Student: One exposed tryptophan catches my eye on this target, the bacterial toxin RelE. It sits on a helix, and a small helical binder leans against it. Here are the two chains.
Target, RelE: MILTFYIISDIIIVQSKPTGFAGRWSLIREVELYSTADGDEPVADFLNSLPPKHQAKAFHEIDLLAEFGNALKEPYVKHIKGDIWELRIRFSSDISRIFYFTWQADTIVLLHGFVKKTQKTPPREIGTAQKRMEDFKHRNS
Starting design, a 69-residue minibinder: MKRLKVKKSLLMRHLRILFKYLYAKYPEKKEEFKKVFEEVEKIGKVGDEESIKKLKKIVKKAKEYLKNP

Here is the predicted structure of the unmutated complex.
Amino acid sequence: MILTFYIISDIIIVQSKPTGFAGRWSLIREVELYSTADGDEPVADFLNSLPPKHQAKAFHEIDLLAEFGNALKEPYVKHIKGDIWELRIRFSSDISRIFYFTWQADTIVLLHGFVKKTQKTPPREIGTAQKRMEDFKHRNS
Amino acid sequence: MKRLKVKKSLLMRHLRILFKYLYAKYPEKKEEFKKVFEEVEKIGKVGDEESIKKLKKIVKKAKEYLKNP
């Protein structure tokens, strides 16, 4: 057990009511990176491939997604197909996307990241995300 | 190695968000939680598989604490 848990669990004398800020914790989602059965983590590899400032922006956008969940709207996120959504990441003229879905209402599973070279998303990118989502659901049911 | 760094970064960022909410929910315990977060940061600096497992457990505990009335 970690010092954190010990302190938290031993002293819970709370008379303060949550503020509006504190009440938003119910929107907070865990972030999970899709991994293959072999242990590959393509979104981790994608994030590592980004130039530093673009990567920092990607982490920031992931933070917003985790904190705000489905309260986040365009232009930050966009529905793509079925359960698949896209997180939109822009730093200057650099554009990338991360496809994700929400698992069991409380987890954002990051499926597929790519640098956007054209205005239209290639169907191959969507197909990749769909396959990974089905694989995740199968192995975690 | 590079994957662990990304996973650690995401977990530490998530924990910083959760602790922000702990500070707001329990303002009278804010200094205690800040000291706890200093220990969380030390675990994050290690950044190995065991440290990531520890960070994930802390996430679960923080969320449970936020759920309690």

Tutor: That is target Trp25. The binder's Tyr21, Leu66 and Lys67 pack on it, while the rest of binder helix 1 runs over greasy residues such as target Phe59 and acids such as target Glu41 and Glu67. Every structure and verdict here is a computer's forecast of interface quality, and no experiment backs any of them.

Student: The first candidate combines four binder swaps: His14 to Asp, Leu18 to Phe, Leu66 to Tyr and Lys67 to Tyr. Leu18 packs on target Ile28, Leu66 and Lys67 on Trp25, and His14 only grazes the target. What happens?

Tutor: It is a much poorer predicted binder than the starting design, which stays the best design so far. The model finds no trustworthy placement for it, so there are no new contacts to read, and the four swaps can't be told apart.

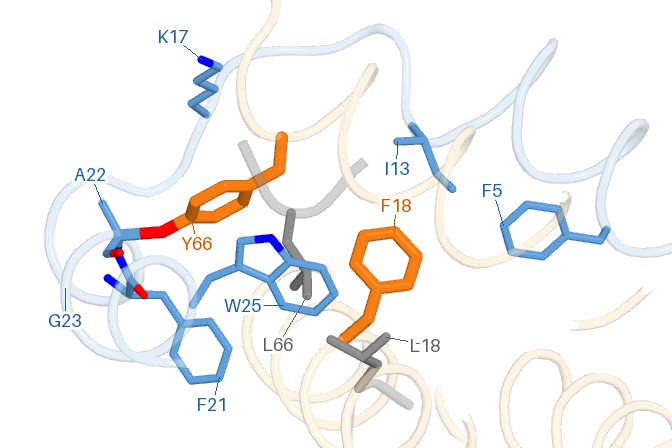
Binder Leu66 to Tyr and Leu18 to Phe near target Phe21 and Trp25, with old side chains gray, new ones orange and target residues blue. Dashes in these pictures mark polar contacts in a single prediction; the discussion ignores those that don't recur across predictions.

Student: Next is a single swap in helix 3, Lys63 to Arg. The lysine packs on target Glu30 and forms a salt bridge with it.

Tutor: This swap is predicted to be beneficial, and it is carried forward. Arg63 keeps the salt bridge, and its side chain adds a hydrogen bond to the backbone of target Ile28. Arginine is likely helped by having more polar groups to share between two partners.

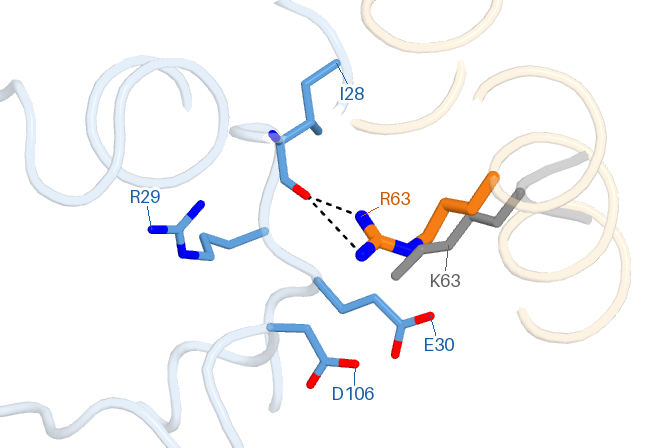
Binder Lys63 to Arg beside target Ile28 and Glu30.

Student: The following candidate has Arg3 to Tyr, Arg13 to Gly, Lys20 to Arg and Gly47 to Val. Arg3 packs on target Glu41 and Ala44 and pairs with Asp45, Arg13 pairs with Asp63, Lys20 pairs with Glu67, and Gly47 touches nothing steadily.

Tutor: Together they are predicted to boost binding, so all four are kept. Tyr3 packs on target Ala44, Asp45 and Asn48 and hydrogen-bonds to Asp45. Arg20 keeps the salt bridge to Glu67, Gly13 hardly meets Asp63, and Val47 has no steady contact. The tyrosine ring may offer more packing surface, but the pose also shifts, and no single swap can take the credit.

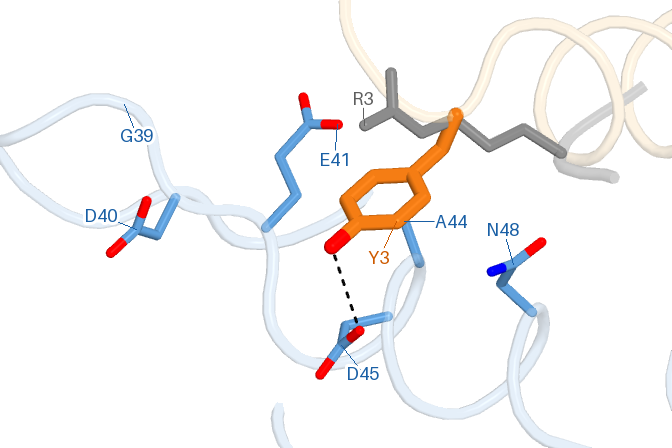
Binder Arg3 to Tyr near target Glu41, Ala44, Asp45 and Asn48.

Student: Now Lys7 to Arg, Leu18 to Phe and Arg20 to Tyr. Lys7 pairs with target Glu41, Leu18 packs on Ile28, and Arg20 pairs with Glu67.

Tutor: Binding is predicted to diminish sharply, and the best design so far stands. The model can't settle on a pose. Tyr20 lacks the positive charge that faces Glu67, which may contribute, though the other two swaps are equally open to blame.

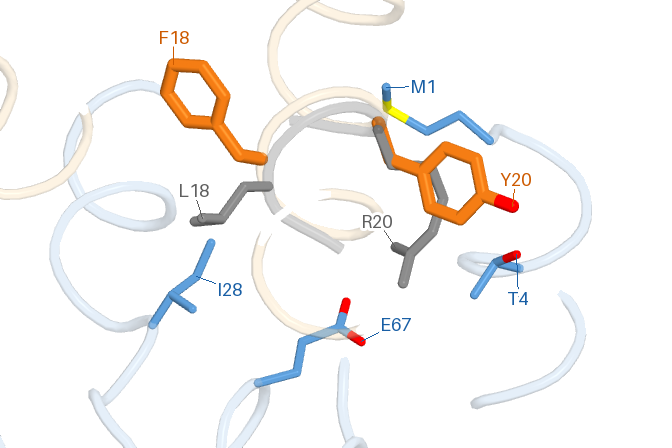
Binder Leu18 to Phe and Arg20 to Tyr near target Ile28 and Glu67, with the variant laid onto the earlier pose.

Student: What about Leu10 to Ile, Ile17 to Asn, Phe19 to Trp and Ala24 to Tyr? Leu10 packs on target Leu33, Phe59 and Ile62. Ile17 packs on Ile28, Asp63 and Glu67, Ala24 packs on Trp25, and Phe19 has no steady contact.

Tutor: The group is predicted to be strongly deleterious and is dropped. This time a shifted pose can be read. Ile10 trades target Ile62 for Val31. Asn17 keeps Ile28 and hydrogen-bonds to the backbone of Asp63, but no longer packs on Asp63 or Glu67. Tyr24 loses Trp25, and Trp19 still touches nothing steadily. Polar Asn17 probably fills a greasy spot less well, but it is one of four suspects.

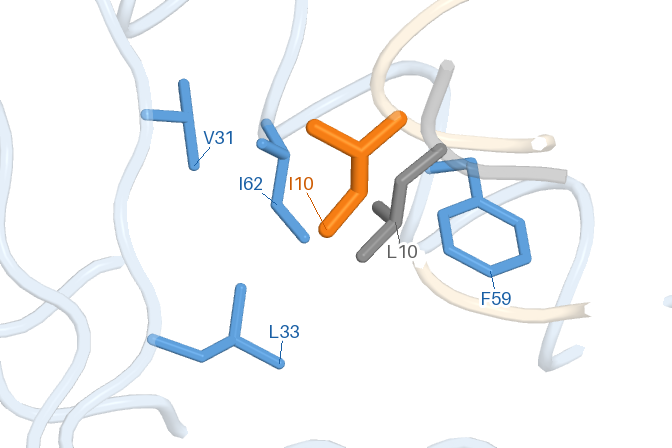
Binder Leu10 to Ile near target Val31, Leu33, Phe59 and Ile62.

Student: The next candidate carries His14 to Tyr, Ile17 to Asn and Tyr21 to Asn. His14 makes only slight contact, and Ile17 packs as before. Tyr21 packs on target Arg24, Trp25, Ile28 and Glu67 and hydrogen-bonds to Glu67.

Tutor: It is a far poorer predicted binder, so nothing is kept. No reliable pose emerges. Asn21 has no aromatic ring to lay against this patch, a plausible part of the loss.

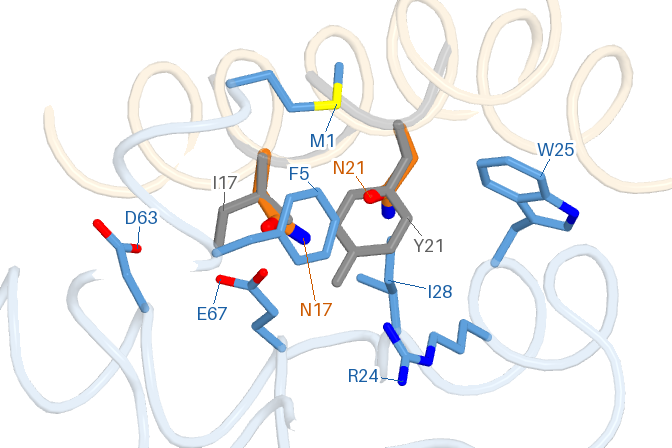
Binder Tyr21 to Asn and Ile17 to Asn near target Trp25, Ile28, Asp63 and Glu67, with the variant laid onto the earlier pose.

Student: Then Gly13 to Lys, Ile17 to His and Tyr21 to Ile, with the old residues meeting the target just as we described?

Tutor: Also much poorer by prediction, and the best design so far is unchanged. The placement is again unresolved. Ile21 is greasy but can't hydrogen-bond to target Glu67 through its side chain, which may matter; the trio doesn't separate the effects.

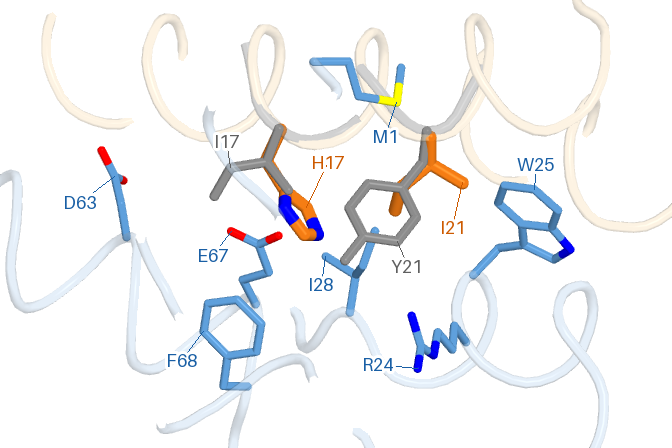
Binder Ile17 to His and Tyr21 to Ile near target Trp25, Ile28, Asp63 and Glu67, with the variant laid onto the earlier pose.

Student: Here is a lone swap, Leu10 to Lys, at the leucine that packs on target Leu33, Phe59 and Ile62.

Tutor: It is predicted to be severely deleterious, and Leu10 stays. The pose is lost, and here only one swap can be responsible. A charged side chain is likely a bad match for three greasy neighbors.

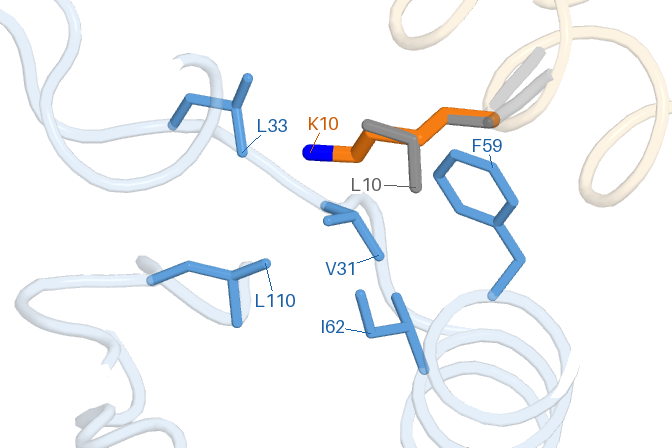
Binder Leu10 to Lys near target Leu33, Phe59 and Ile62, with the variant laid onto the earlier pose.

Student: Next come Tyr3 to Met, Val6 to His, Arg20 to Leu and Ala24 to Phe. Tyr3 packs on target Ala44, Asp45 and Asn48 and hydrogen-bonds to Asp45. Val6 packs on Ala44, Leu47, Asn48 and Phe59, Arg20 pairs with Glu67, and Ala24 packs on Trp25.

Tutor: A large predicted loss, so none is adopted. The model offers no dependable pose. Met3 and Leu20 both give up polar partners on an acidic surface, which could hurt, but the four are tangled together.

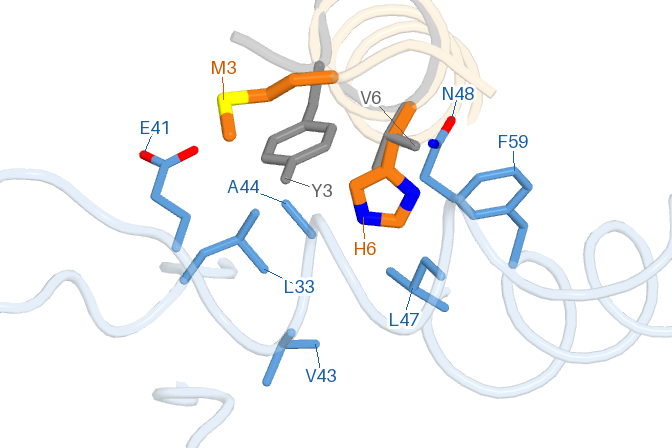
Binder Val6 to His and Tyr3 to Met near target Ala44, Leu47, Asn48 and Phe59, with the variant laid onto the earlier pose.

Student: Another single swap is Lys7 to Met, where the lysine forms a salt bridge with target Glu41.

Tutor: Binding is predicted to diminish greatly, and Lys7 remains. No confident arrangement survives. Methionine is uncharged, so losing the partner for Glu41 is the likely reason.

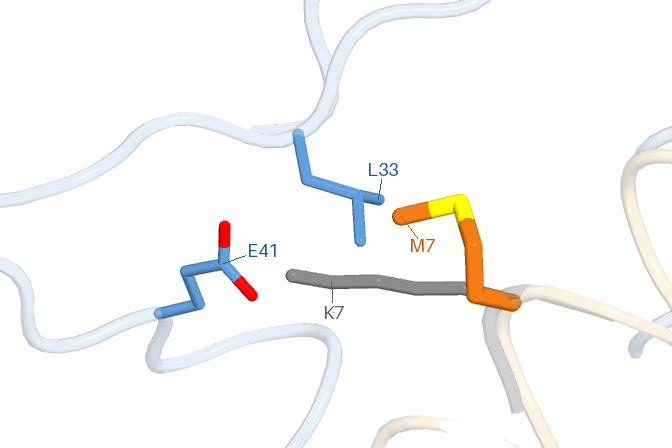
Binder Lys7 to Met near target Leu33 and Glu41, with the variant laid onto the earlier pose.

Student: Now take Lys5 to Phe, Val36 to Thr and Glu64 to Ala. None of the three old residues has a steady contact.

Tutor: The trio is a better predicted binder, and all three swaps are carried forward. Phe5 now packs on target Gln55, while Thr36 and Ala64 still touch nothing steadily. The pose shifts, with Tyr3 gaining Glu41 and Val6 losing Ala44. Phe5's added surface may help, but the swaps aren't tested separately.

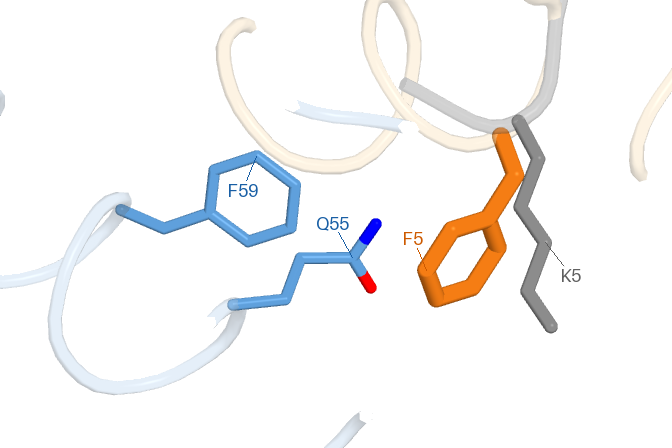
Binder Lys5 to Phe near target Gln55 and Phe59.

Student: Next are Tyr3 to Glu, Leu18 to Phe, Arg20 to Gln and Ala24 to Arg. Tyr3 now packs on target Glu41, Ala44, Asp45 and Asn48 and hydrogen-bonds to Asp45. Leu18 packs on Ile28, Arg20 pairs with Glu67, and Ala24 just brushes Phe21.

Tutor: This is a drastically poorer predicted binder, and the best design so far holds. Its pose can't be trusted. Glu3 would bring a negative charge toward target Glu41 and Asp45, a likely source of repulsion, though not an isolated one.

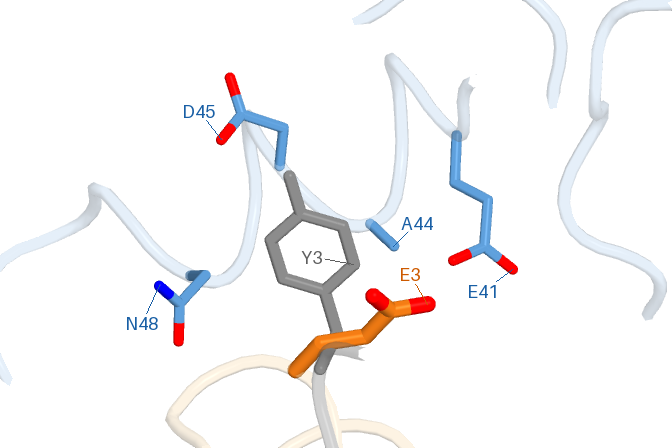
Binder Tyr3 to Glu near target Glu41, Ala44, Asp45 and Asn48, with the variant laid onto the earlier pose.

Student: And Leu10 to Tyr, Ile17 to Val and Arg63 to Lys? Leu10 and Ile17 hold their usual packing, and Arg63 packs on target Glu30 and hydrogen-bonds to the backbone of Ile28.

Tutor: Strongly deleterious by prediction, so all three are rejected. The model again commits to no pose. Tyr10 may be too bulky where leucine fits, but the contacts can't confirm it.

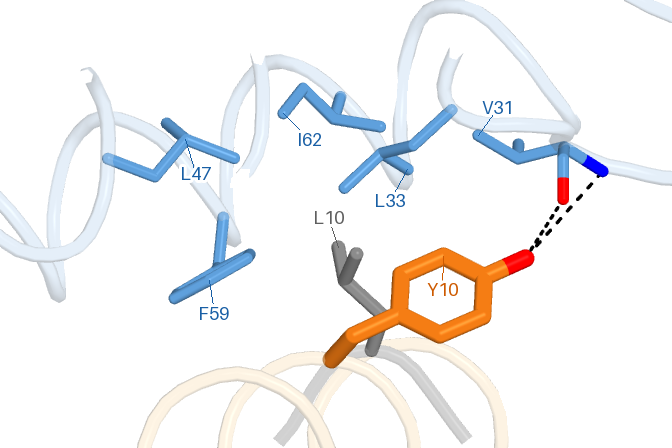
Binder Leu10 to Tyr near target Leu33, Phe59 and Ile62.

Student: The next set is Val6 to Asn, Leu10 to Ile, Gly13 to Tyr and Tyr21 to Phe. Val6 packs on target Leu47, Asn48 and Phe59, Leu10 is as before, and Gly13 barely meets Asp63. Tyr21 packs on Trp25, Ile28 and Glu67 and hydrogen-bonds to Glu67.

Tutor: It is predicted to bind far less well, and nothing changes in the best design so far. There is no firm pose. Phe21 keeps the ring but lacks the hydroxyl that can bond to Glu67, one possible factor among four.

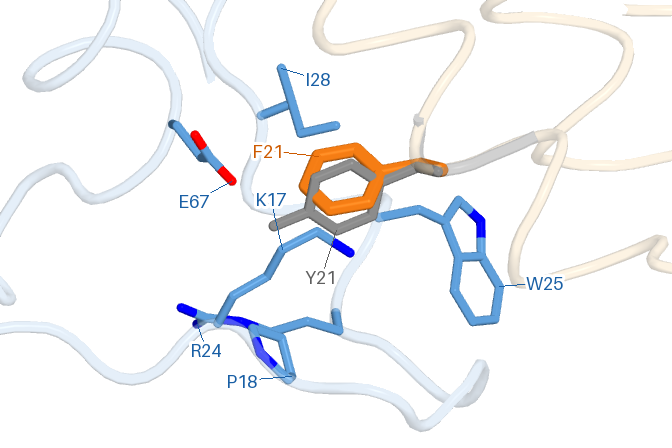
Binder Tyr21 to Phe near target Trp25, Ile28 and Glu67, with the variant laid onto the earlier pose.

Student: Then Tyr3 to Arg, Lys7 to Ala, Ser9 to Thr and Lys25 to Phe. Tyr3 holds the contacts we just listed, Lys7 pairs with target Glu41, Ser9 packs on Phe59, and Lys25 packs on Trp25.

Tutor: The candidate is a poorer predicted binder, though not drastically so, and it is set aside. Arg3 only skims target Glu41, Ala44 and Asn48. Ala7 has no steady contact, Thr9 still packs on Phe59, and Phe25 loses Trp25. Weaker contact at positions 3, 7 and 25 fits the drop, without ranking them.

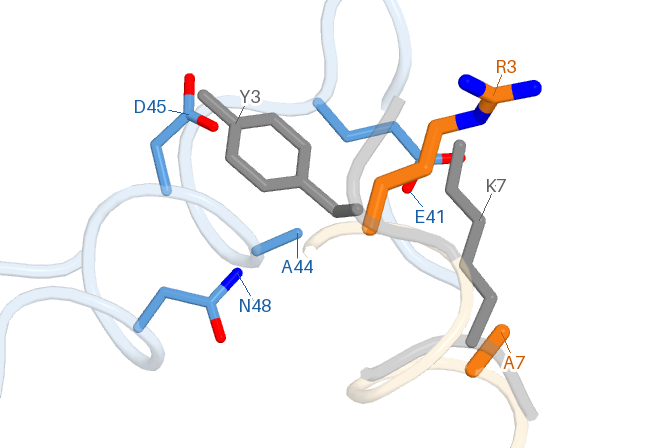
Binder Tyr3 to Arg and Lys7 to Ala near target Glu41, Ala44, Asp45 and Asn48.

Student: What does Ala24 to Tyr do alone? The alanine barely reaches target Phe21.

Tutor: It is predicted to be neutral, so the alanine stays. Tyr24 does pack on Phe21, in a slightly different pose. The contacts don't explain why that brings no gain.

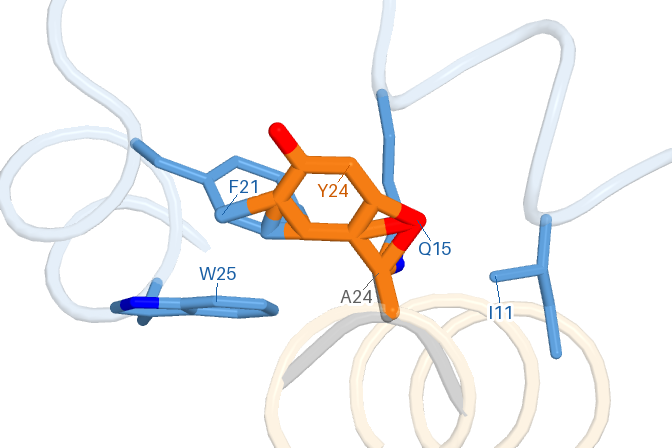
Binder Ala24 to Tyr near target Phe21 and Trp25, with the old binder laid onto the new pose.

Student: And Tyr3 to Arg alone, replacing the tyrosine that packs on target Glu41, Ala44, Asp45 and Asn48 and hydrogen-bonds to Asp45?

Tutor: It is predicted to diminish binding, clearly but not hugely, so Tyr3 stays. Arg3 packs on Glu41 and Ala44 and forms a salt bridge with Asp45, but no longer packs on Asn48. The salt bridge probably doesn't make up for the tyrosine's broader packing.

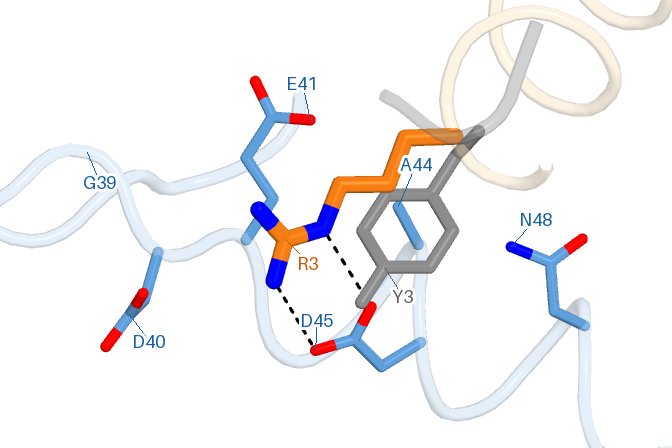
Binder Tyr3 to Arg near target Glu41, Ala44, Asp45 and Asn48.

Student: So which design comes out on top?

Tutor: The one holding Tyr3, Phe5, Gly13, Arg20, Thr36, Val47, Arg63 and Ala64. It is a far better predicted binder than the start, with a confident modelled interface.
Best design: MKYLFVKKSLLMGHLRILFRYLYAKYPEKKEEFKKTFEEVEKIGKVVDEESIKKLKKIVKKARAYLKNP

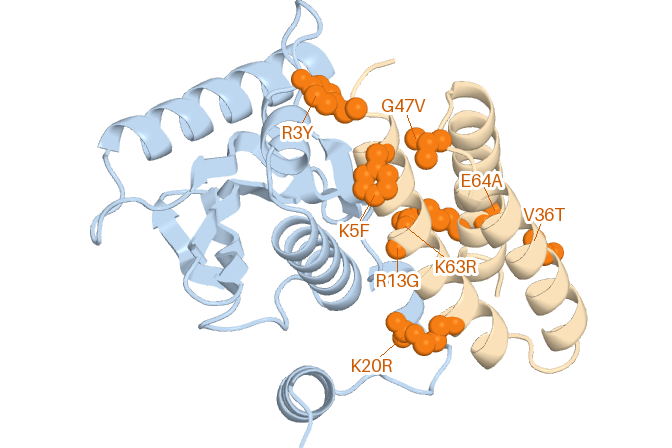
The whole final complex, with the target pale blue, the binder pale orange and the side chains that differ from the start shown as orange spheres.

Student: What does this target want from a binder?

Tutor: The predictions favor a greasy stripe on helix 1 with charged or polar contacts around it. The firmest lessons come from single swaps. Position 10 wants leucine against target Leu33, Phe59 and Ile62, and lysine there is to be avoided. Position 7 wants lysine facing Glu41 rather than methionine. Position 3 favors tyrosine over arginine, and position 63 favors arginine over lysine near Glu30 and Ile28.

Other lessons are tentative, because the swaps came in groups. Keeping Val6, Ile17, Leu18 and Tyr21 looks prudent, since every candidate that changes one of them is much poorer by prediction. The same holds for replacing Arg20, which faces Glu67, with an uncharged residue. Phe5 arrives in a group that helps, so its own share is unknown. At position 24, extra contact with Phe21 earns nothing. Above all, avoid putting charge into the greasy stripe or removing the positive charge that faces Glu41.